Tuning a nanobody against a FimD/PapC C-terminal domain

The target is a FimD/PapC C-terminal domain-containing protein from Enterobacteriaceae, and the binder is a 119-residue nanobody. Every structure and binding effect here is a prediction, and nothing has been measured.

Target sequence: MADFNTRVGRRVLMTLLYRGLPVPFGAEAKLKEGGSGIVGDDGQVYLTGVPEEGEISVAWSGAKQCTVHYHLAEQPEGASIIMQEEECH

Starting design: QVQLVESGGGLVQAGGSLRLSCAASGIISSIAFEGWYRQAPGKERELVAGIVLEIDKPYYADSVKGRFTISRDNAKNTVYLQMNSLKPEDTAVYYCAAYEPNSPEGAYWGQGTQVTVSS

The two are predicted to dock like this:
């Protein structure tokens, strides 16, 4: 039986930290593969189409930016959205 | 393409309220995020409030928490910003924006609506 979900990127609610503090509200996070999201409260950003591992470019005002290198954790059965904290360097 | 039309701005006394509306038209099925930004003279445009549509999750800048509420009427494809307890510091042009993750590097923007809060 084909597993159609292994080719679809994951849905992730990611908490982004920069130097130990939440990435600023309104920052733009871009997957290398082309998806993007806007950082909200507490450094949280919702991303879809997220590969199991990769790179996210994060930018905000004044040419401030950082990069996330991530590897998605294996999910417990039943979870449809991965919740994961990442350091942005 | 998506067109956004804001309305509801105006002049109001400090402590007053306004409700902004942003009506979206066109091909809107792939919009992932809608937000209200504002820009005061000499300042950078800043996100005030936004909503992630798939998970119905609102976000607010700290400066407006407890005073502003973002909401969406899906039947009308319209997002609202209810602004209560307005302060002179809220004076700005308010812009509605819609983000489509797969579009060529863009948000769609409205024309802007002026909000002026007098003391």

Residues are numbered sequentially along each chain, not by an antibody scheme. The nanobody starts out lying across a glycine-rich face of the target. In its CDR2, E54 forms a salt bridge with target R11 and a hydrogen bond with target Y46, which binder V52 and I55 also touch. Binder Y59 covers target F25, G40, D41 and Q44. From the framework, L47 and A61 lean on target F25, and K65 pairs with target D41. Binder F33 (CDR1) and Y99 (CDR3) rest against target I38.

Each candidate makes swaps in the working design, the best so far, and is compared with it.

1. What do F33Y and P58K together predict for target engagement? Result: probably weaker engagement. Position 33 in CDR1 meets target I38 with either ring, and position 58 in CDR2 only grazes target D41, even as lysine. The contacts don't explain the drop, and neither swap is kept.

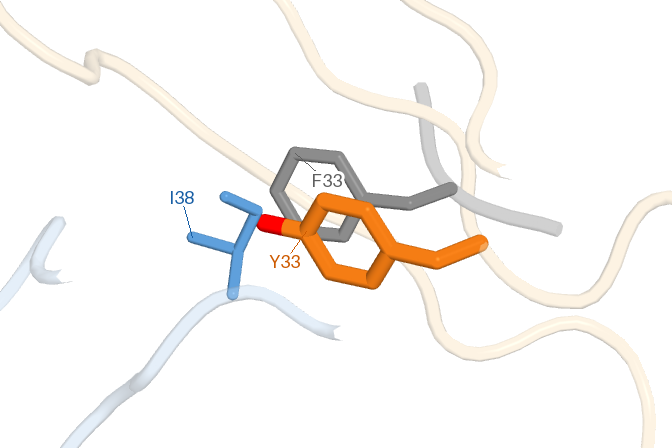
F33Y beside target I38, with the old side chain gray, the new one orange and target residues blue, as in all the close-ups. These views use one predicted model apiece and draw its polar contacts as dashes; the text counts only contacts that most of the models share.

2. In which direction do E54L and Y59R push binding? Result: sharply downward, by prediction. The candidate cannot be placed reliably on the target. Both swaps are in CDR2: leucine cannot reproduce the glutamate's bonds to target R11 and Y46, and arginine replaces the ring lying on target F25 and G40. Either could be responsible.

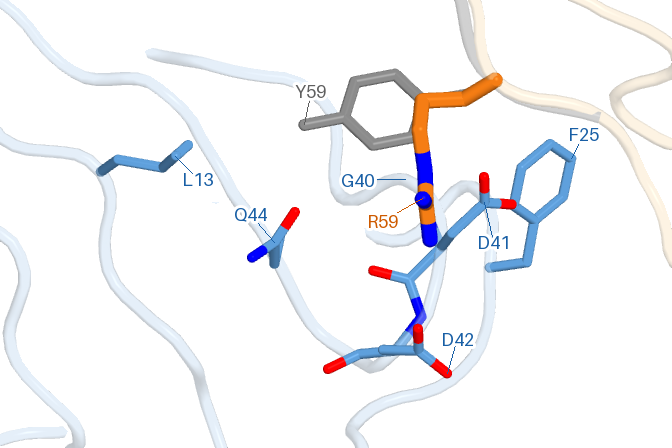
Y59R, overlaid on the earlier pose, near target F25, G40, D41 and Q44.

3. With Y59K and Y99S, would you expect a stronger or weaker binder? Result: much weaker in the model, with no dependable pose. The swaps remove the CDR2 ring on target F25 and the CDR3 ring on target I38. A flexible lysine and a small serine probably cover these nonpolar surfaces poorly.

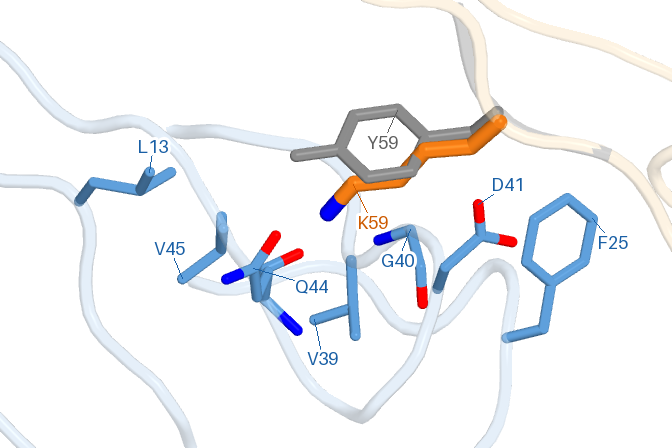
Y59K, overlaid on the earlier pose, near target F25, G40, D41 and Q44.

4. What follows for engagement from E54D and N102Y? Result: probably stronger engagement. The shorter acid in CDR2 keeps the bonds to target R11 and Y46. In CDR3, N102 has no lasting contact, whereas tyrosine lies against target G34 and G35, whose lack of side chains lets a ring approach the backbone. That new contact is the likelier source of the gain, though the swaps aren't separated. Both enter the working design.

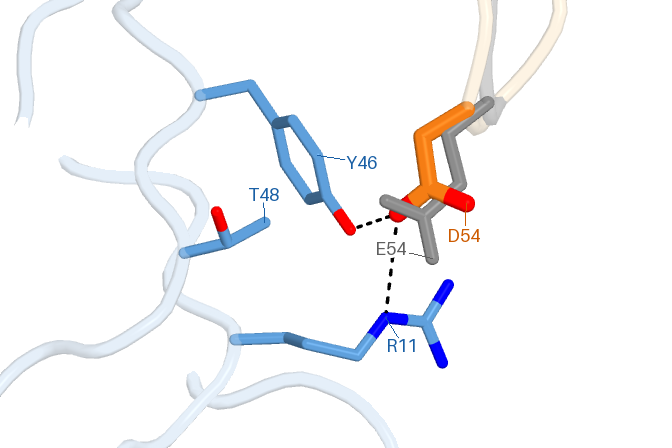
E54D with target R11, Y46 and T48.

5. Which way do Y59K and Y102F move binding? Result: steeply downward in the prediction, leaving no trustworthy pose. Phenylalanine keeps the ring that faces target G34 and G35 but lacks the hydroxyl. Lysine again takes the ring off target F25, making it the main suspect, though Y102F is not cleared.

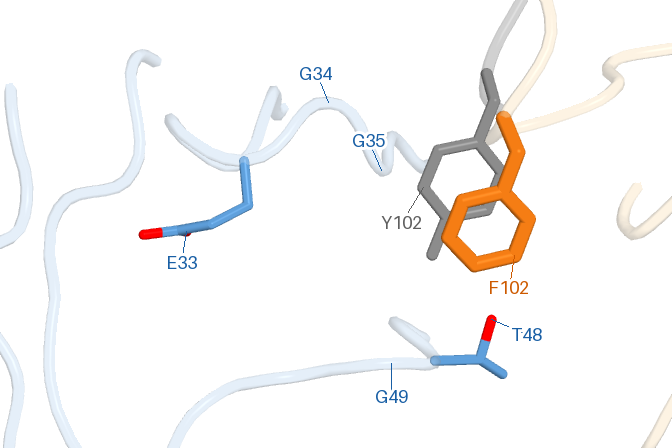
Y102F near target G34, G35, T48 and G49.

6. Would D54S with Y99Q make a stronger or weaker binder? Result: far weaker, as computed. Serine gives up the charge that pairs with target R11, and glutamine gives up the ring against target I38. The pose is too uncertain to show which matters more.

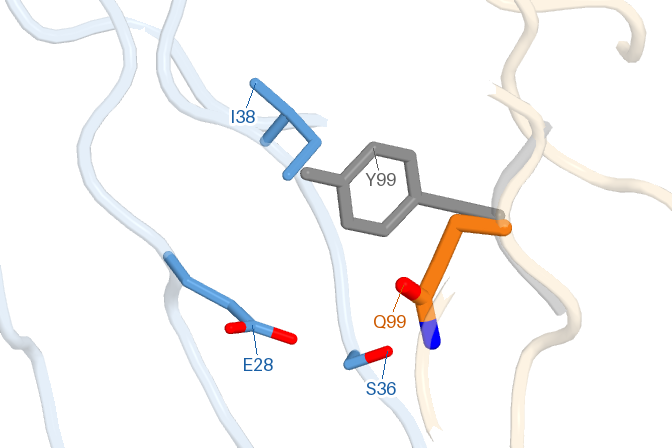
Y99Q, overlaid on the earlier pose, near target E28, S36 and I38.

7. What do you predict for engagement after P104E and E105K? Result: probably stronger engagement. Neither CDR3 position holds a steady contact before or after. Elsewhere, binder Y99 now touches and hydrogen-bonds to target E28, while other contacts lapse, including binder K65's bridge to target D41. Replacing a proline and reversing a charge may let the loop settle differently, but the contacts give no direct explanation. Both swaps are carried forward.

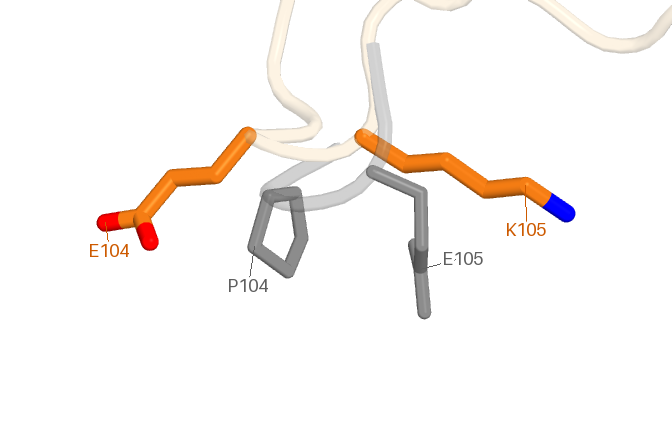
P104E and E105K, with no target residue close enough to draw.

8. Where do Y59R and Y99L send binding? Result: far downward, the model says, and no convincing pose emerges. Leucine cannot make Y99's hydrogen bond to target E28. Arginine might seem a good partner for target D41, but it costs the tyrosine that spans target F25 and G40 and now hydrogen-bonds to Q44.

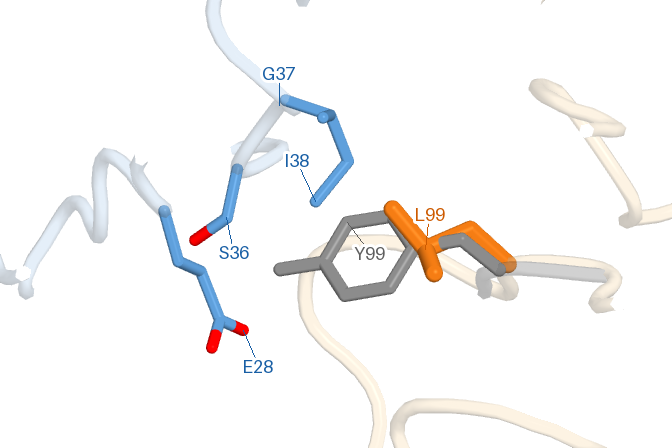
Y99L, overlaid on the earlier pose, near target E28, S36, G37 and I38.

9. Is a binder with F33L and Y102L stronger or weaker? Result: predicted to be much weaker. L33 still reaches target I38. L102, however, only brushes target G34 and G35 and loses the hydrogen bond Y102 now makes to target T48. Binder Y99 also lets go of target E28. A branched side chain seems a poor substitute for a flat ring on the glycines, though F33L may contribute.

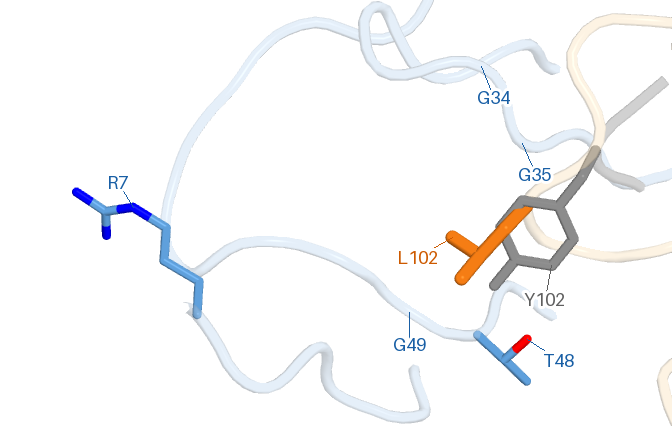
Y102L near target G34, G35, T48 and G49.

10. How should D54F and P101S affect engagement? Result: probably much weaker engagement. Phenylalanine sits against target R11, Y46 and T48 but makes neither the salt bridge nor the hydrogen bond. In CDR3, P101 rests on target G35 and S36, while serine retains only a backbone hydrogen bond, shifted from S36 to G35. Filling space at 54 appears not to replace charge, although both swaps lose something.

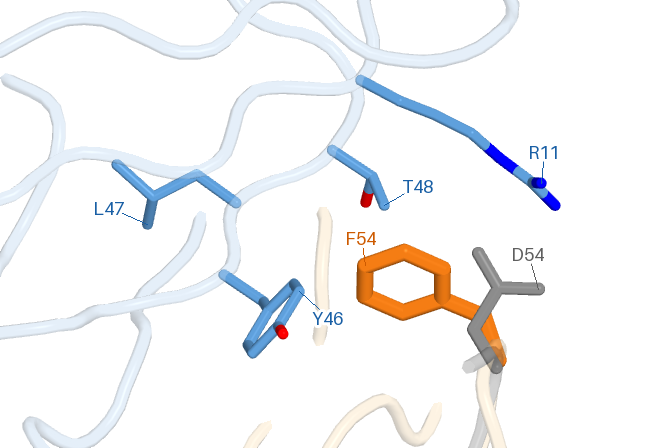
D54F with target R11, Y46 and T48.

11. In which direction do F33D and Y102N take binding? Result: a long way downward, by prediction. Aspartate hardly reaches target I38 and is a poor match for its hydrocarbon side chain. Asparagine skims target G34 and G35 without bonding to T48. Two aromatic contacts fade together, so the blame can't be divided.

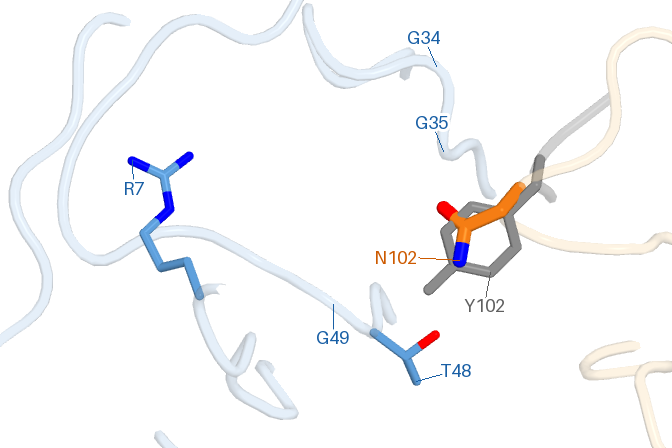
Y102N near target G34, G35, T48 and G49.

12. Would you call a candidate with I55V and P101A stronger or weaker? Result: weaker, as modelled. Valine in CDR2 still meets target Y46, with one carbon fewer. Alanine keeps only a faint touch on target G35 and S36, without the backbone hydrogen bond, and binder Y59 loses its bond to target Q44. Looser packing may be the cause, but neither swap is isolated.

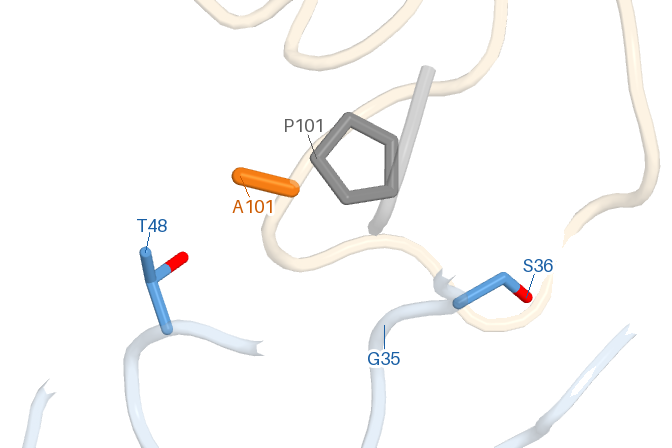
P101A near target G35, S36 and T48.

13. What is the likely consequence of Y59E and Y102W for engagement? Result: probably far weaker engagement. Glutamate still touches target F25 and G40 and bonds to the backbone of D41, but it brings a negative charge close to that acidic residue. Tryptophan covers target E33, G34 and G35 yet drops the bond to T48. Repulsion and the missing bond are both plausible causes.

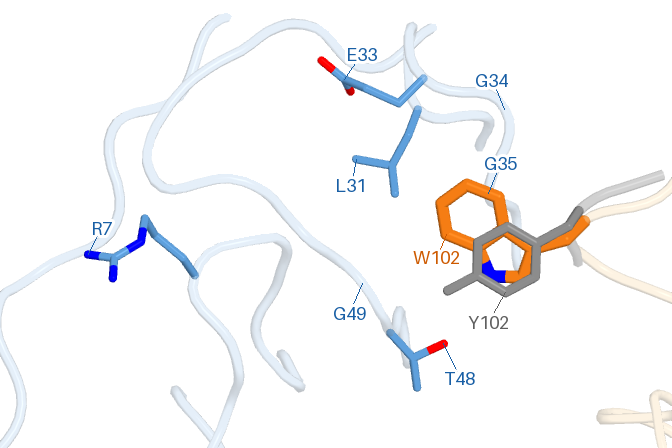
Y102W near target E33, G34, G35 and T48.

14. Which way do Y102L and G106D push binding? Result: strongly downward in the computation. Leucine again makes only glancing contact with target G34 and G35, and binder P101 slips off G35 and S36. Position 106 in CDR3, previously out of steady contact, gains a salt bridge to target K30 but also sits near acidic target E28. The new bridge apparently cannot cover these costs.

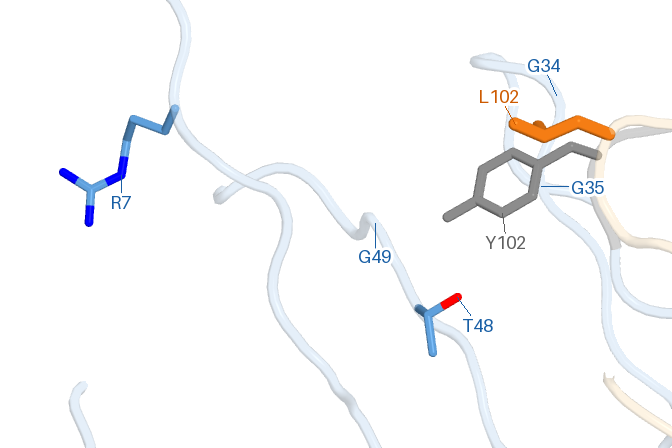
Y102L beside target G34, G35, T48 and G49.

15. Do D54S and P58L give a stronger or weaker binder? Result: a far weaker one is predicted. The nanobody adopts a different pose, in which serine has no lasting hold on target R11 or Y46. Position 58 makes no steady contact as proline or leucine, so the lost acid is the likelier cause.

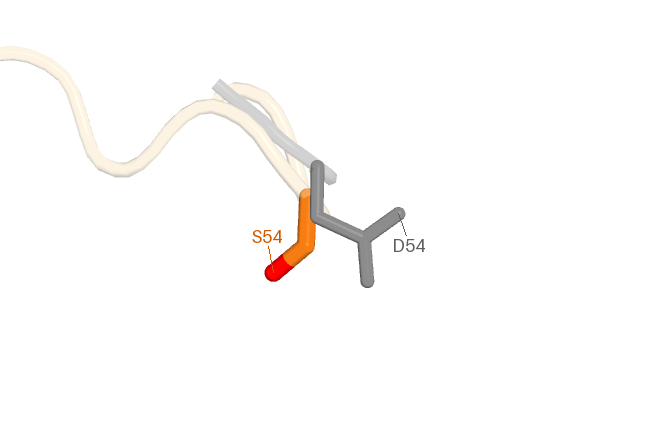
D54S, with the old binder overlaid on the new pose and no target residue close enough to draw.

16. What would P58L and Y99L do to engagement? Result: probably no real change. L58 stays off the target, while L99 gives up target E28 but still lies along S36, G37 and I38. Nonpolar bulk may therefore be enough at 99. Since both swaps are tolerated here, suspicion falls more heavily on Y59R in candidate 8 and D54S in candidate 15. The working design stays as it is.

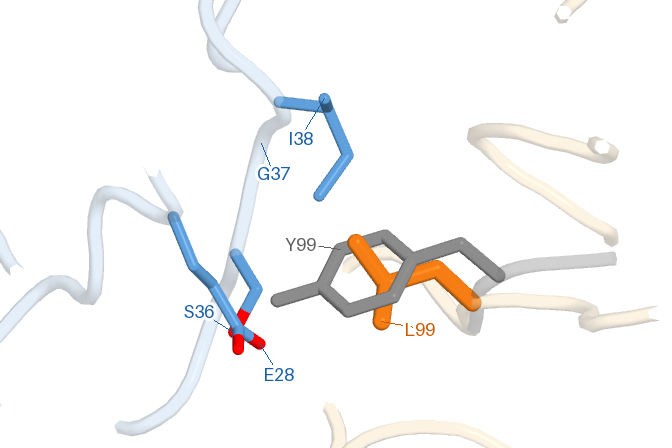
Y99L with target E28, S36, G37 and I38.

17. In which direction do P101A and A107F move binding? Result: upward, by prediction. Here alanine keeps contact with target G35 and the backbone hydrogen bond to S36. In CDR3, A107 has no steady contact, but phenylalanine reaches target I38, and binder Y102 also settles against target T48. Because P101A also appears in the weaker candidate 12, the added ring is the more plausible source of the gain. Both swaps are kept.

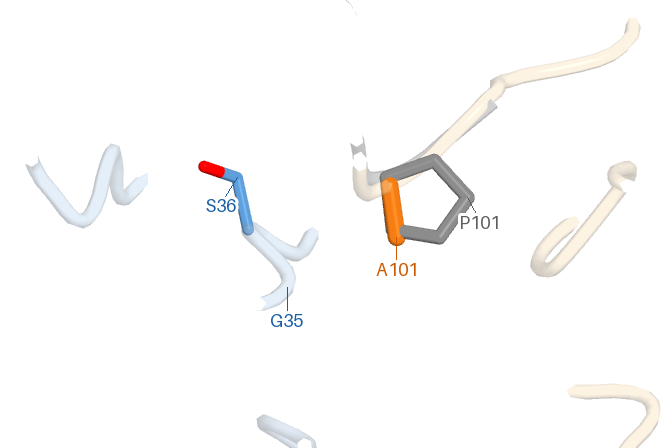
P101A with target G35 and S36.

Candidate 17 is the best design overall, carrying E54D, P101A, N102Y, P104E, E105K and A107F. It is predicted to bind far better than the start, and its modelled interface is confident.

Final design: QVQLVESGGGLVQAGGSLRLSCAASGIISSIAFEGWYRQAPGKERELVAGIVLDIDKPYYADSVKGRFTISRDNAKNTVYLQMNSLKPEDTAVYYCAAYEAYSEKGFYWGQGTQVTVSS

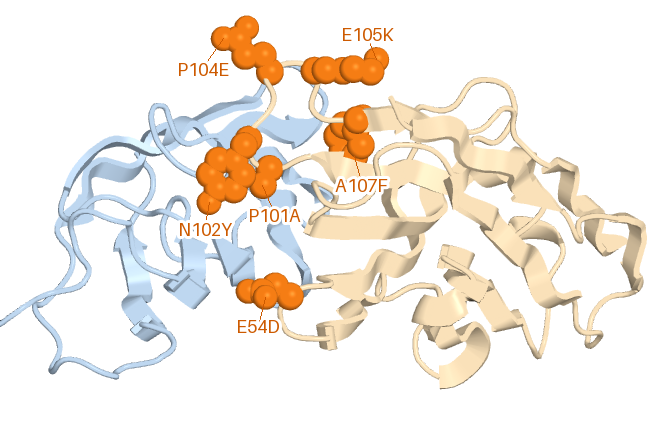
The final complex, with the target pale blue, the binder pale orange and side chains that differ from the start as orange spheres.

So what does this target want? With every swap made in a pair, the lessons are inferences. In CDR2, the predictions favor an acid at binder 54, facing target R11 and Y46, and tyrosine at 59, spread over target F25 and G40. Candidates with serine, leucine or phenylalanine at 54, or a charge of either sign at 59, all fare much worse.

In CDR3, the predictions favor tyrosine at 102, whose ring suits target G34 and G35 and which can also hydrogen-bond to T48. Around target I38 they favor bulky, largely nonpolar side chains: phenylalanine at binder 33 and 107, and tyrosine or possibly leucine at 99. Proline or alanine can serve at 101, and E104 with K105 seems to help indirectly. The predictions argue against replacing the rings at 33, 99 and 102 with smaller polar residues, and against placing an acid beside target D41 or E28.